Mutating a minibinder against a PqqD family protein

The target was a PqqD family protein from Bacteroidales.

Target sequence: MRKRQGFVLRSVCGEQFLIAEGEENIDFGNLVSMNESSVFLWNSIADGQEFTVDTLVDTLLSEYDVPYDKAREDAEDLCNDMLRGGVIVE

Starting binder sequence: KKKYYADGNSGGENDLDLSNPKDIRFLRRFIKKLKEILETGDYKKFFRSEETAERVYESAKELLAKAQ

All structures here were modeled, so every effect on binding should be read as a prediction rather than a measurement.

The first design changed the binder's K to M at position 33, and predicted binding was essentially unchanged. In the first helix, methionine lay against the target's F28 just as lysine had, suggesting that this contact needed a hydrocarbon chain more than a charge. The starting sequence remained the running best.

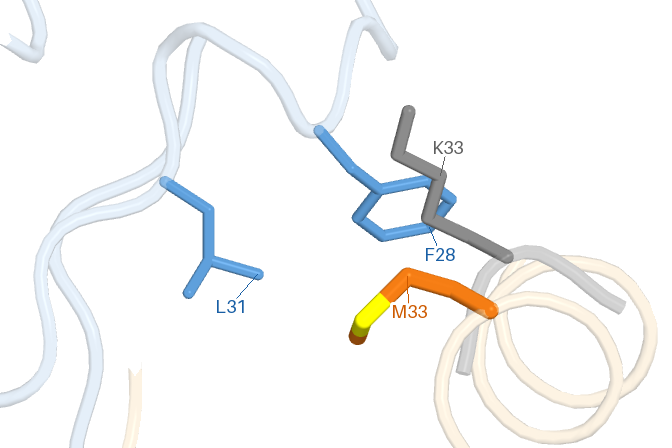
K to M at position 33 near target F28 and L31, with the old side chain gray, the new one orange and target residues blue. Each close-up shows one of several predicted models, with close polar atoms joined by dashes; the text follows the consensus of the predictions, so the two can differ.

Changing F to H at position 46 gave a better predicted binder. The phenylalanine in this loop had rested against target L31. Histidine hydrogen-bonded to the backbone of L31, its own backbone paired with that of target S33, and binder R48 gained a salt bridge to target D81. A ring with polar nitrogens probably suited the exposed backbone better than a purely hydrophobic one. This design became the running best.

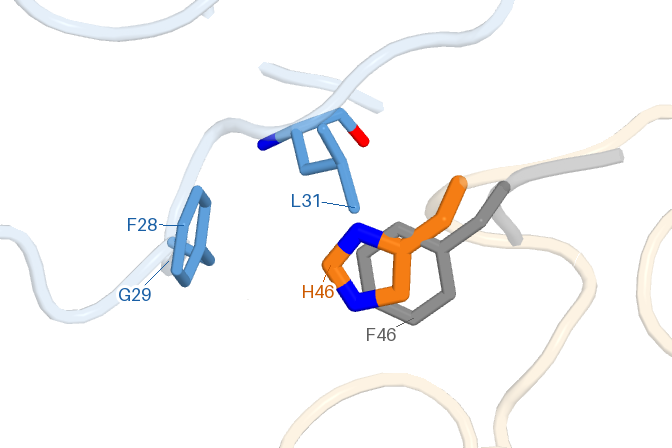
F to H at position 46, with target F28, G29 and L31.

Combining L to E at position 16 with S to W at position 59 was predicted to impair binding severely. Loop residue 16 only grazed the target in either form, and tryptophan, in the second helix, met target C13 as serine had. Binder D15 lost its salt bridge to target R10. An awkwardly placed charge or an oversized ring may have been responsible, but the pair could not be separated, and both were dropped.

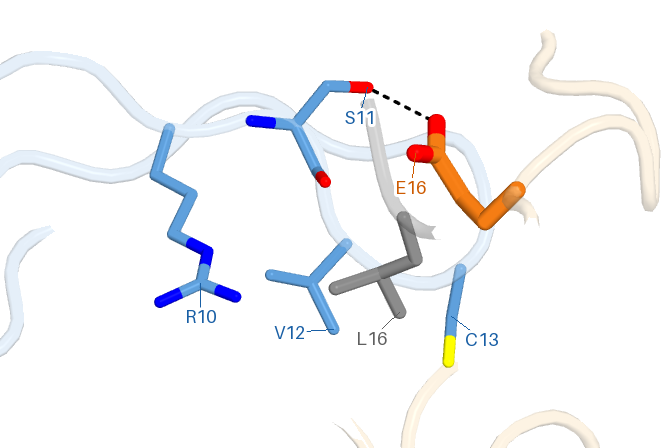
L to E at position 16, with target R10, S11, V12 and C13.

The next design carried K to R at position 2, Y to F at position 4 and D to N at position 15, and predicted binding held level. In the N-terminal loop, arginine added a salt bridge to target E36 and a hydrogen bond to target Y64. Phenylalanine kept the tyrosine's packing but lacked the hydroxyl that bonded to target D74. Asparagine kept the backbone pairing with target S11 but gave up the salt bridge to R10. Gains and losses may have canceled, and none of the mutations was kept.

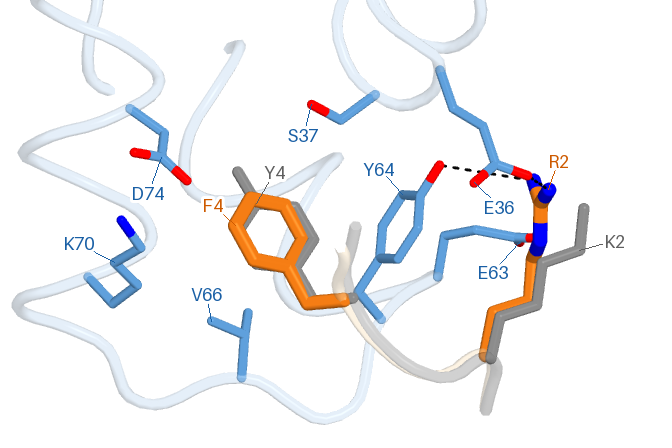
Y to F at position 4 and K to R at position 2, with target E36, E63, Y64, V66 and D74.

Together, Y to P at position 5 and S to I at position 59 were predicted to improve binding. Tyrosine had only brushed target E36, whereas proline settled against E36 and Y64 and may have stiffened the loop. Isoleucine offered target C13 a more hydrophobic partner than serine. Binder S10 and R48 gained hydrogen bonds to target E15 and S38, respectively, while binder D15 lost its salt bridge to target R10, which therefore seemed dispensable. Both mutations entered the running best, with the credit undivided.

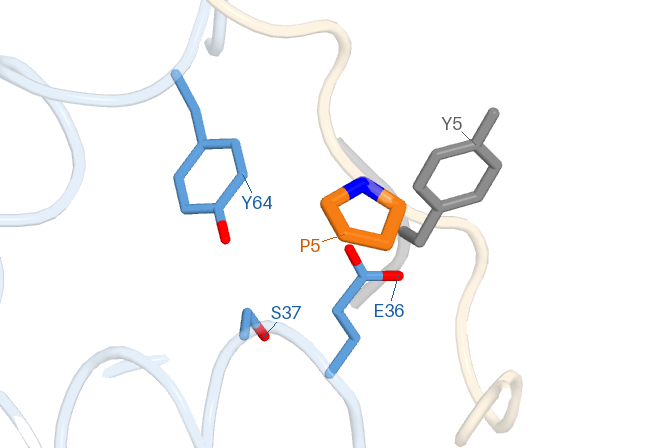
Y to P at position 5, with target E36, S37 and Y64.

Mutating T to L at position 52 made no appreciable difference to predicted binding. From the second helix, leucine reached target E15, which threonine had scarcely contacted, but the hydrogen bonds just gained by binder S10 and R48 disappeared. Extra hydrocarbon beside a charged residue apparently offered no net benefit, and threonine stayed.

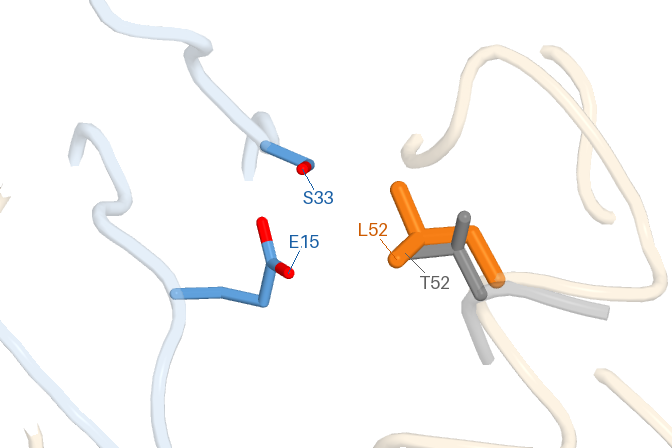
T to L at position 52, with target E15 and S33.

A design with K to Y at position 2 and N to Y at position 14 was a poorer predicted binder. Y2 preserved the backbone bonds to target E63 and D65 but could not replace the lysine's salt bridge to E63. In the loop at position 14, a hydrogen bond to the backbone of target C13 gave way to simple packing. Either lost polar interaction could have mattered, and the design was set aside.

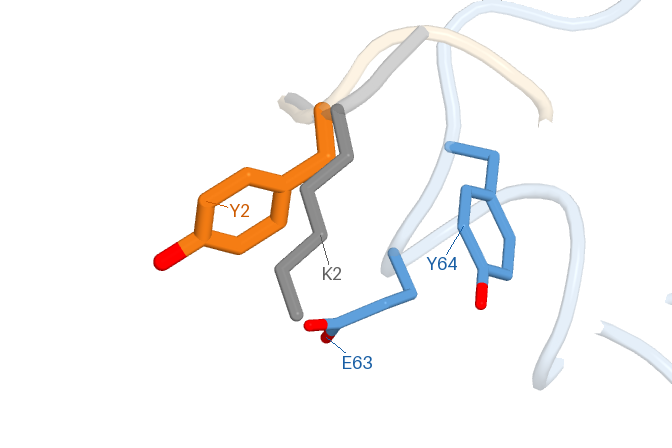
K to Y at position 2, with target E63 and Y64.

The combination of D to E at position 15, F to L at position 26 and K to A at position 45 produced a much poorer predicted binder. The binder shifted on the target. F26, in the first helix, had covered target V12, I19 and F28, whereas leucine packed only against R10. Glutamate hydrogen-bonded to target S11 but lost the backbone pairing, and residue 45 was peripheral before and after. Loss of the aromatic ring from a hydrophobic patch was a plausible cause, though not an isolated one. All were discarded.

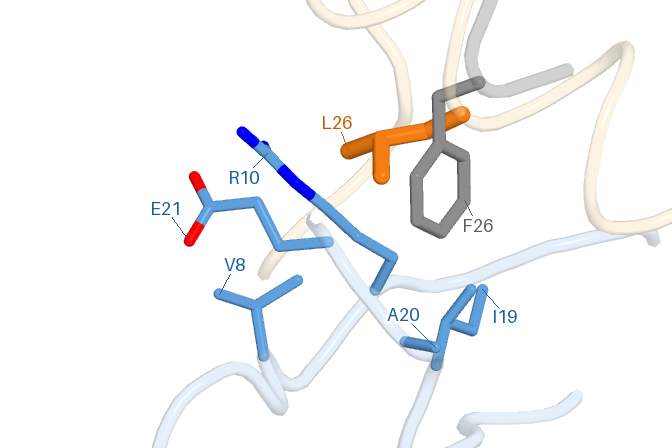
F to L at position 26, with the old binder overlaid on the new pose and target V8, R10, I19, A20 and E21 drawn.

Reverting P to Y at position 5 and H to F at position 46 was predicted to impair binding sharply. The proline's packing against target E36 and Y64 vanished, as did the hydrogen bonds from residue 46 to target L31 and S33. Isoleucine 59 was still present, so it could not sustain the earlier gains by itself. The running best kept P5 and H46.

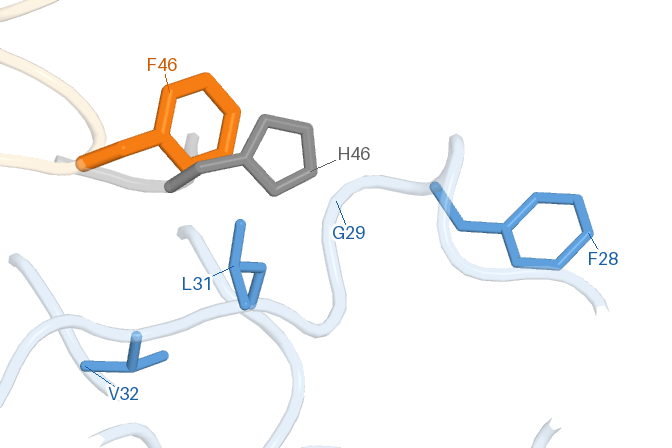
H to F at position 46, with target F28, G29, L31 and V32.

With K to Y at position 1 and F to W at position 30, the design was a far poorer predicted binder. The terminal residue lost its hydrogen bond to the backbone of target L61 and its contact with E63, along with a positive side chain beside an acidic stretch. Tryptophan, in the first helix, touched the same target residues as phenylalanine, namely V12, F17, F28 and L31, though its bulk may have fitted less well. Neither mutation was retained.

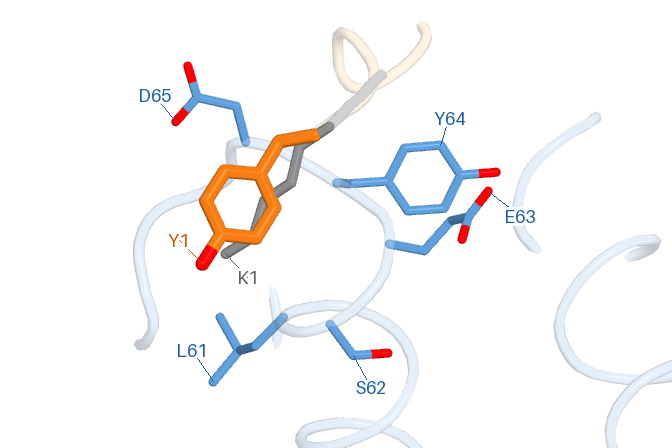
K to Y at position 1, with target L61, S62, E63, Y64 and D65.

On its own, K to R at position 3 left predicted binding about where it was. Both side chains made only glancing contact with target Y64, so exchanging one positive residue for another had little to act on. The running best stood.

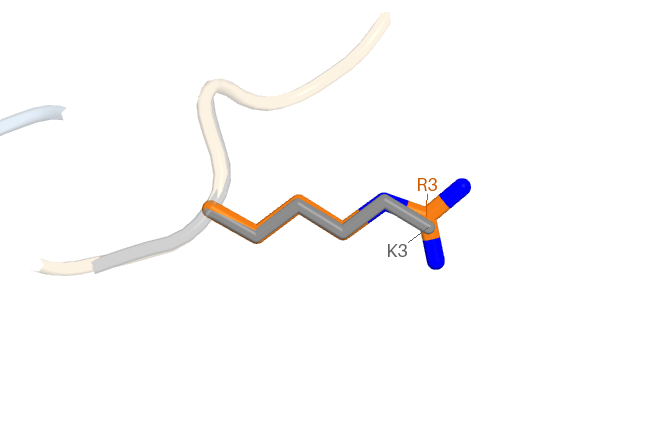
K to R at position 3, with no target residue near enough to be drawn.

Replacing Y with N at position 4 was also neutral for predicted binding. Tyrosine had packed against target S37, Y64, V66, K70 and D74 and hydrogen-bonded to D74, while asparagine hardly reached this surface. Neighboring residues may have compensated, since binder K2 gained a salt bridge to target E36, and binder P5 engaged target S37 and V66. Tyrosine was kept, although its extensive contacts had not proved essential.

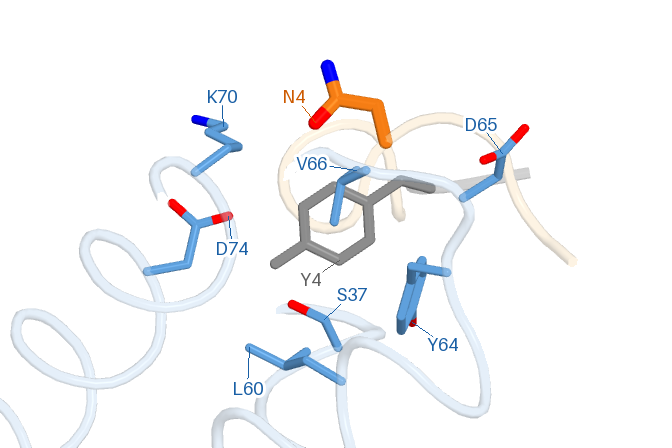
Y to N at position 4, with target S37, Y64, V66, K70 and D74.

Pairing K to R at position 3 with T to L at position 52 again left predicted binding unmoved. Arginine stayed marginal, and leucine lay against target E15. Binder R55 lost its salt bridge to E15 and binder R48 its links to target S38 and D81, with no evident net cost. The pair was not adopted.

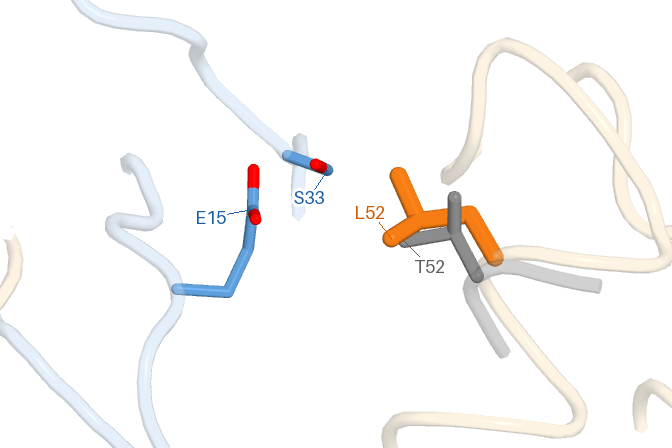
T to L at position 52, with target E15 and S33.

Introducing R to A at position 29, K to M at position 44 and R to Y at position 55 was predicted to impair binding. In the first helix, alanine still touched target F28 and also met I26. Methionine kept a backbone hydrogen bond to target R84 but no longer packed against it. Tyrosine made no lasting contact where arginine had formed a salt bridge to target E15. That bridge had just been lost without penalty, so it was unlikely to be the whole explanation. The design was dropped.

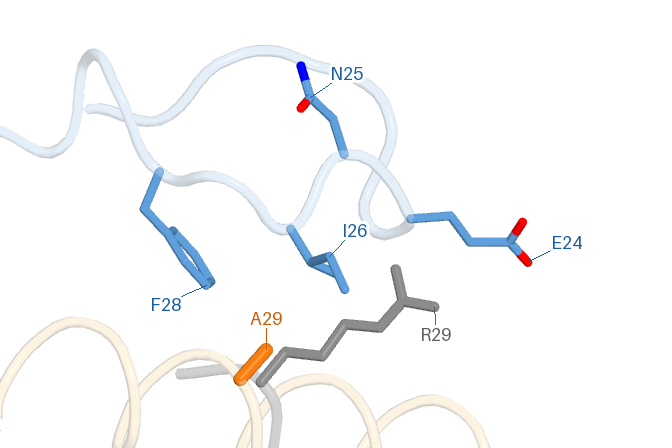
R to A at position 29, with target E24, N25, I26 and F28.

The charge reversal R to E at position 29 had little effect on predicted binding. Glutamate maintained the contact with target F28 and added one with I26, suggesting that charge mattered little here. Arginine remained in the running best.

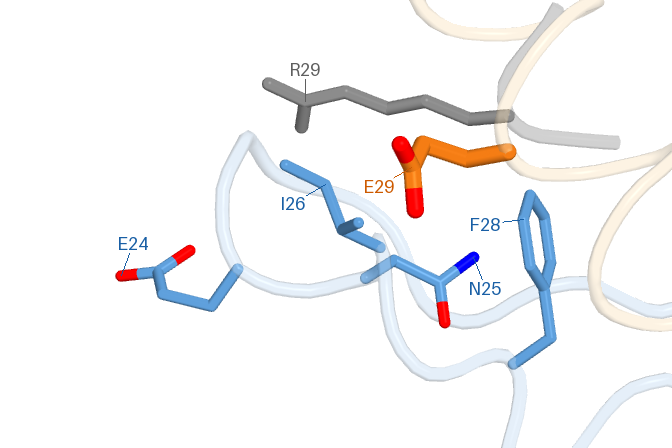
R to E at position 29, with target E24, N25, I26 and F28.

A design bearing K to R at position 3, A to P at position 6 and D to N at position 42 was a better predicted binder. Alanine had made no persistent contact, but proline nestled against target E36, S37 and Y64, taking over contacts from binder Y4 and P5. Arginine remained marginal and had been neutral alone, while loop residue 42 stayed off the target. The proline was thus the likeliest contributor, although an indirect effect of removing a negative charge could not be excluded. All three mutations joined the running best.

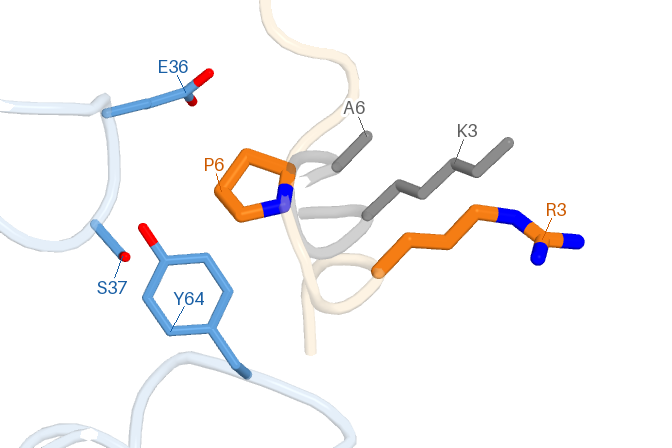
A to P at position 6 and K to R at position 3, with the old binder overlaid on the new pose and target E36, S37 and Y64 drawn.

Changing Y to H at position 4 and D to K at position 15 yielded a poorer predicted binder. Histidine lost the tyrosine's packing and its bond to target D74, and binder K1 came away from target E63, Y64 and D65. Lysine kept the backbone pairing with target S11 but lost another hydrogen bond to it and placed a positive charge near target R10. Since asparagine had been tolerated at position 4 in an earlier background, losing tyrosine need not have been the cause. Both mutations were rejected.

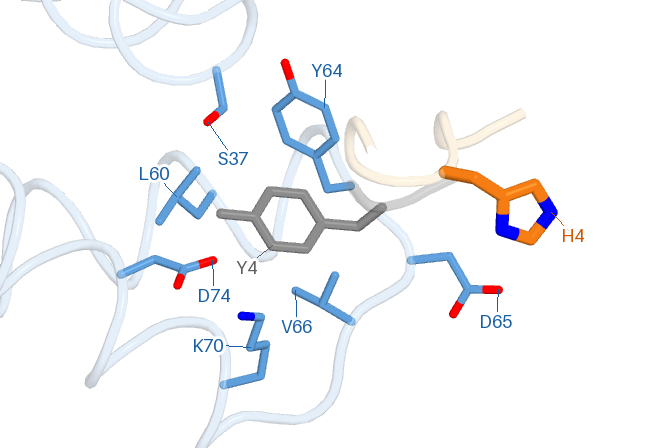
Y to H at position 4, with target Y64, D65, V66, K70 and D74.

The overall best design therefore carried R3, P5, P6, N42, H46 and I59. It was a much better predicted binder than the starting sequence, with a confidently modeled interface.

Final binder sequence: KKRYPPDGNSGGENDLDLSNPKDIRFLRRFIKKLKEILETGNYKKHFRSEETAERVYEIAKELLAKAQ

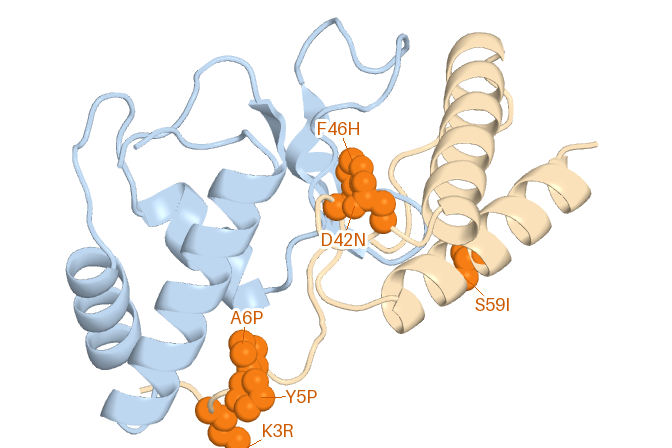
The whole final complex, with the target pale blue, the binder pale orange and side chains that differ from the start as orange spheres.

Overall, the predictions favored a binder that combined hydrophobic packing with hydrogen bonds to the target's backbone. Binder F26 and F30 covered the patch formed by target V12, F17, I19, F28 and L31, while histidine at position 46 bonded to the backbone at target L31 and S33, the only gain traced to a single mutation. At the N-terminus, the favored designs placed positive side chains at positions 1 and 2 along target L61 to D65, followed by prolines at positions 5 and 6 near target E36, S37 and Y64. They also kept small polar residues at positions 14 and 15 to bond with the backbone of target C13 and S11, and isoleucine at position 59 against C13.

Binder positions 3, 4, 29, 33 and 52 tolerated the single substitutions tried. The predictions argued against combinations that put tyrosine at position 1, 2, 14 or 55, tryptophan at 30 or 59, leucine at 26, glutamate at 16, or glutamate or lysine at 15, though none of these was tested alone.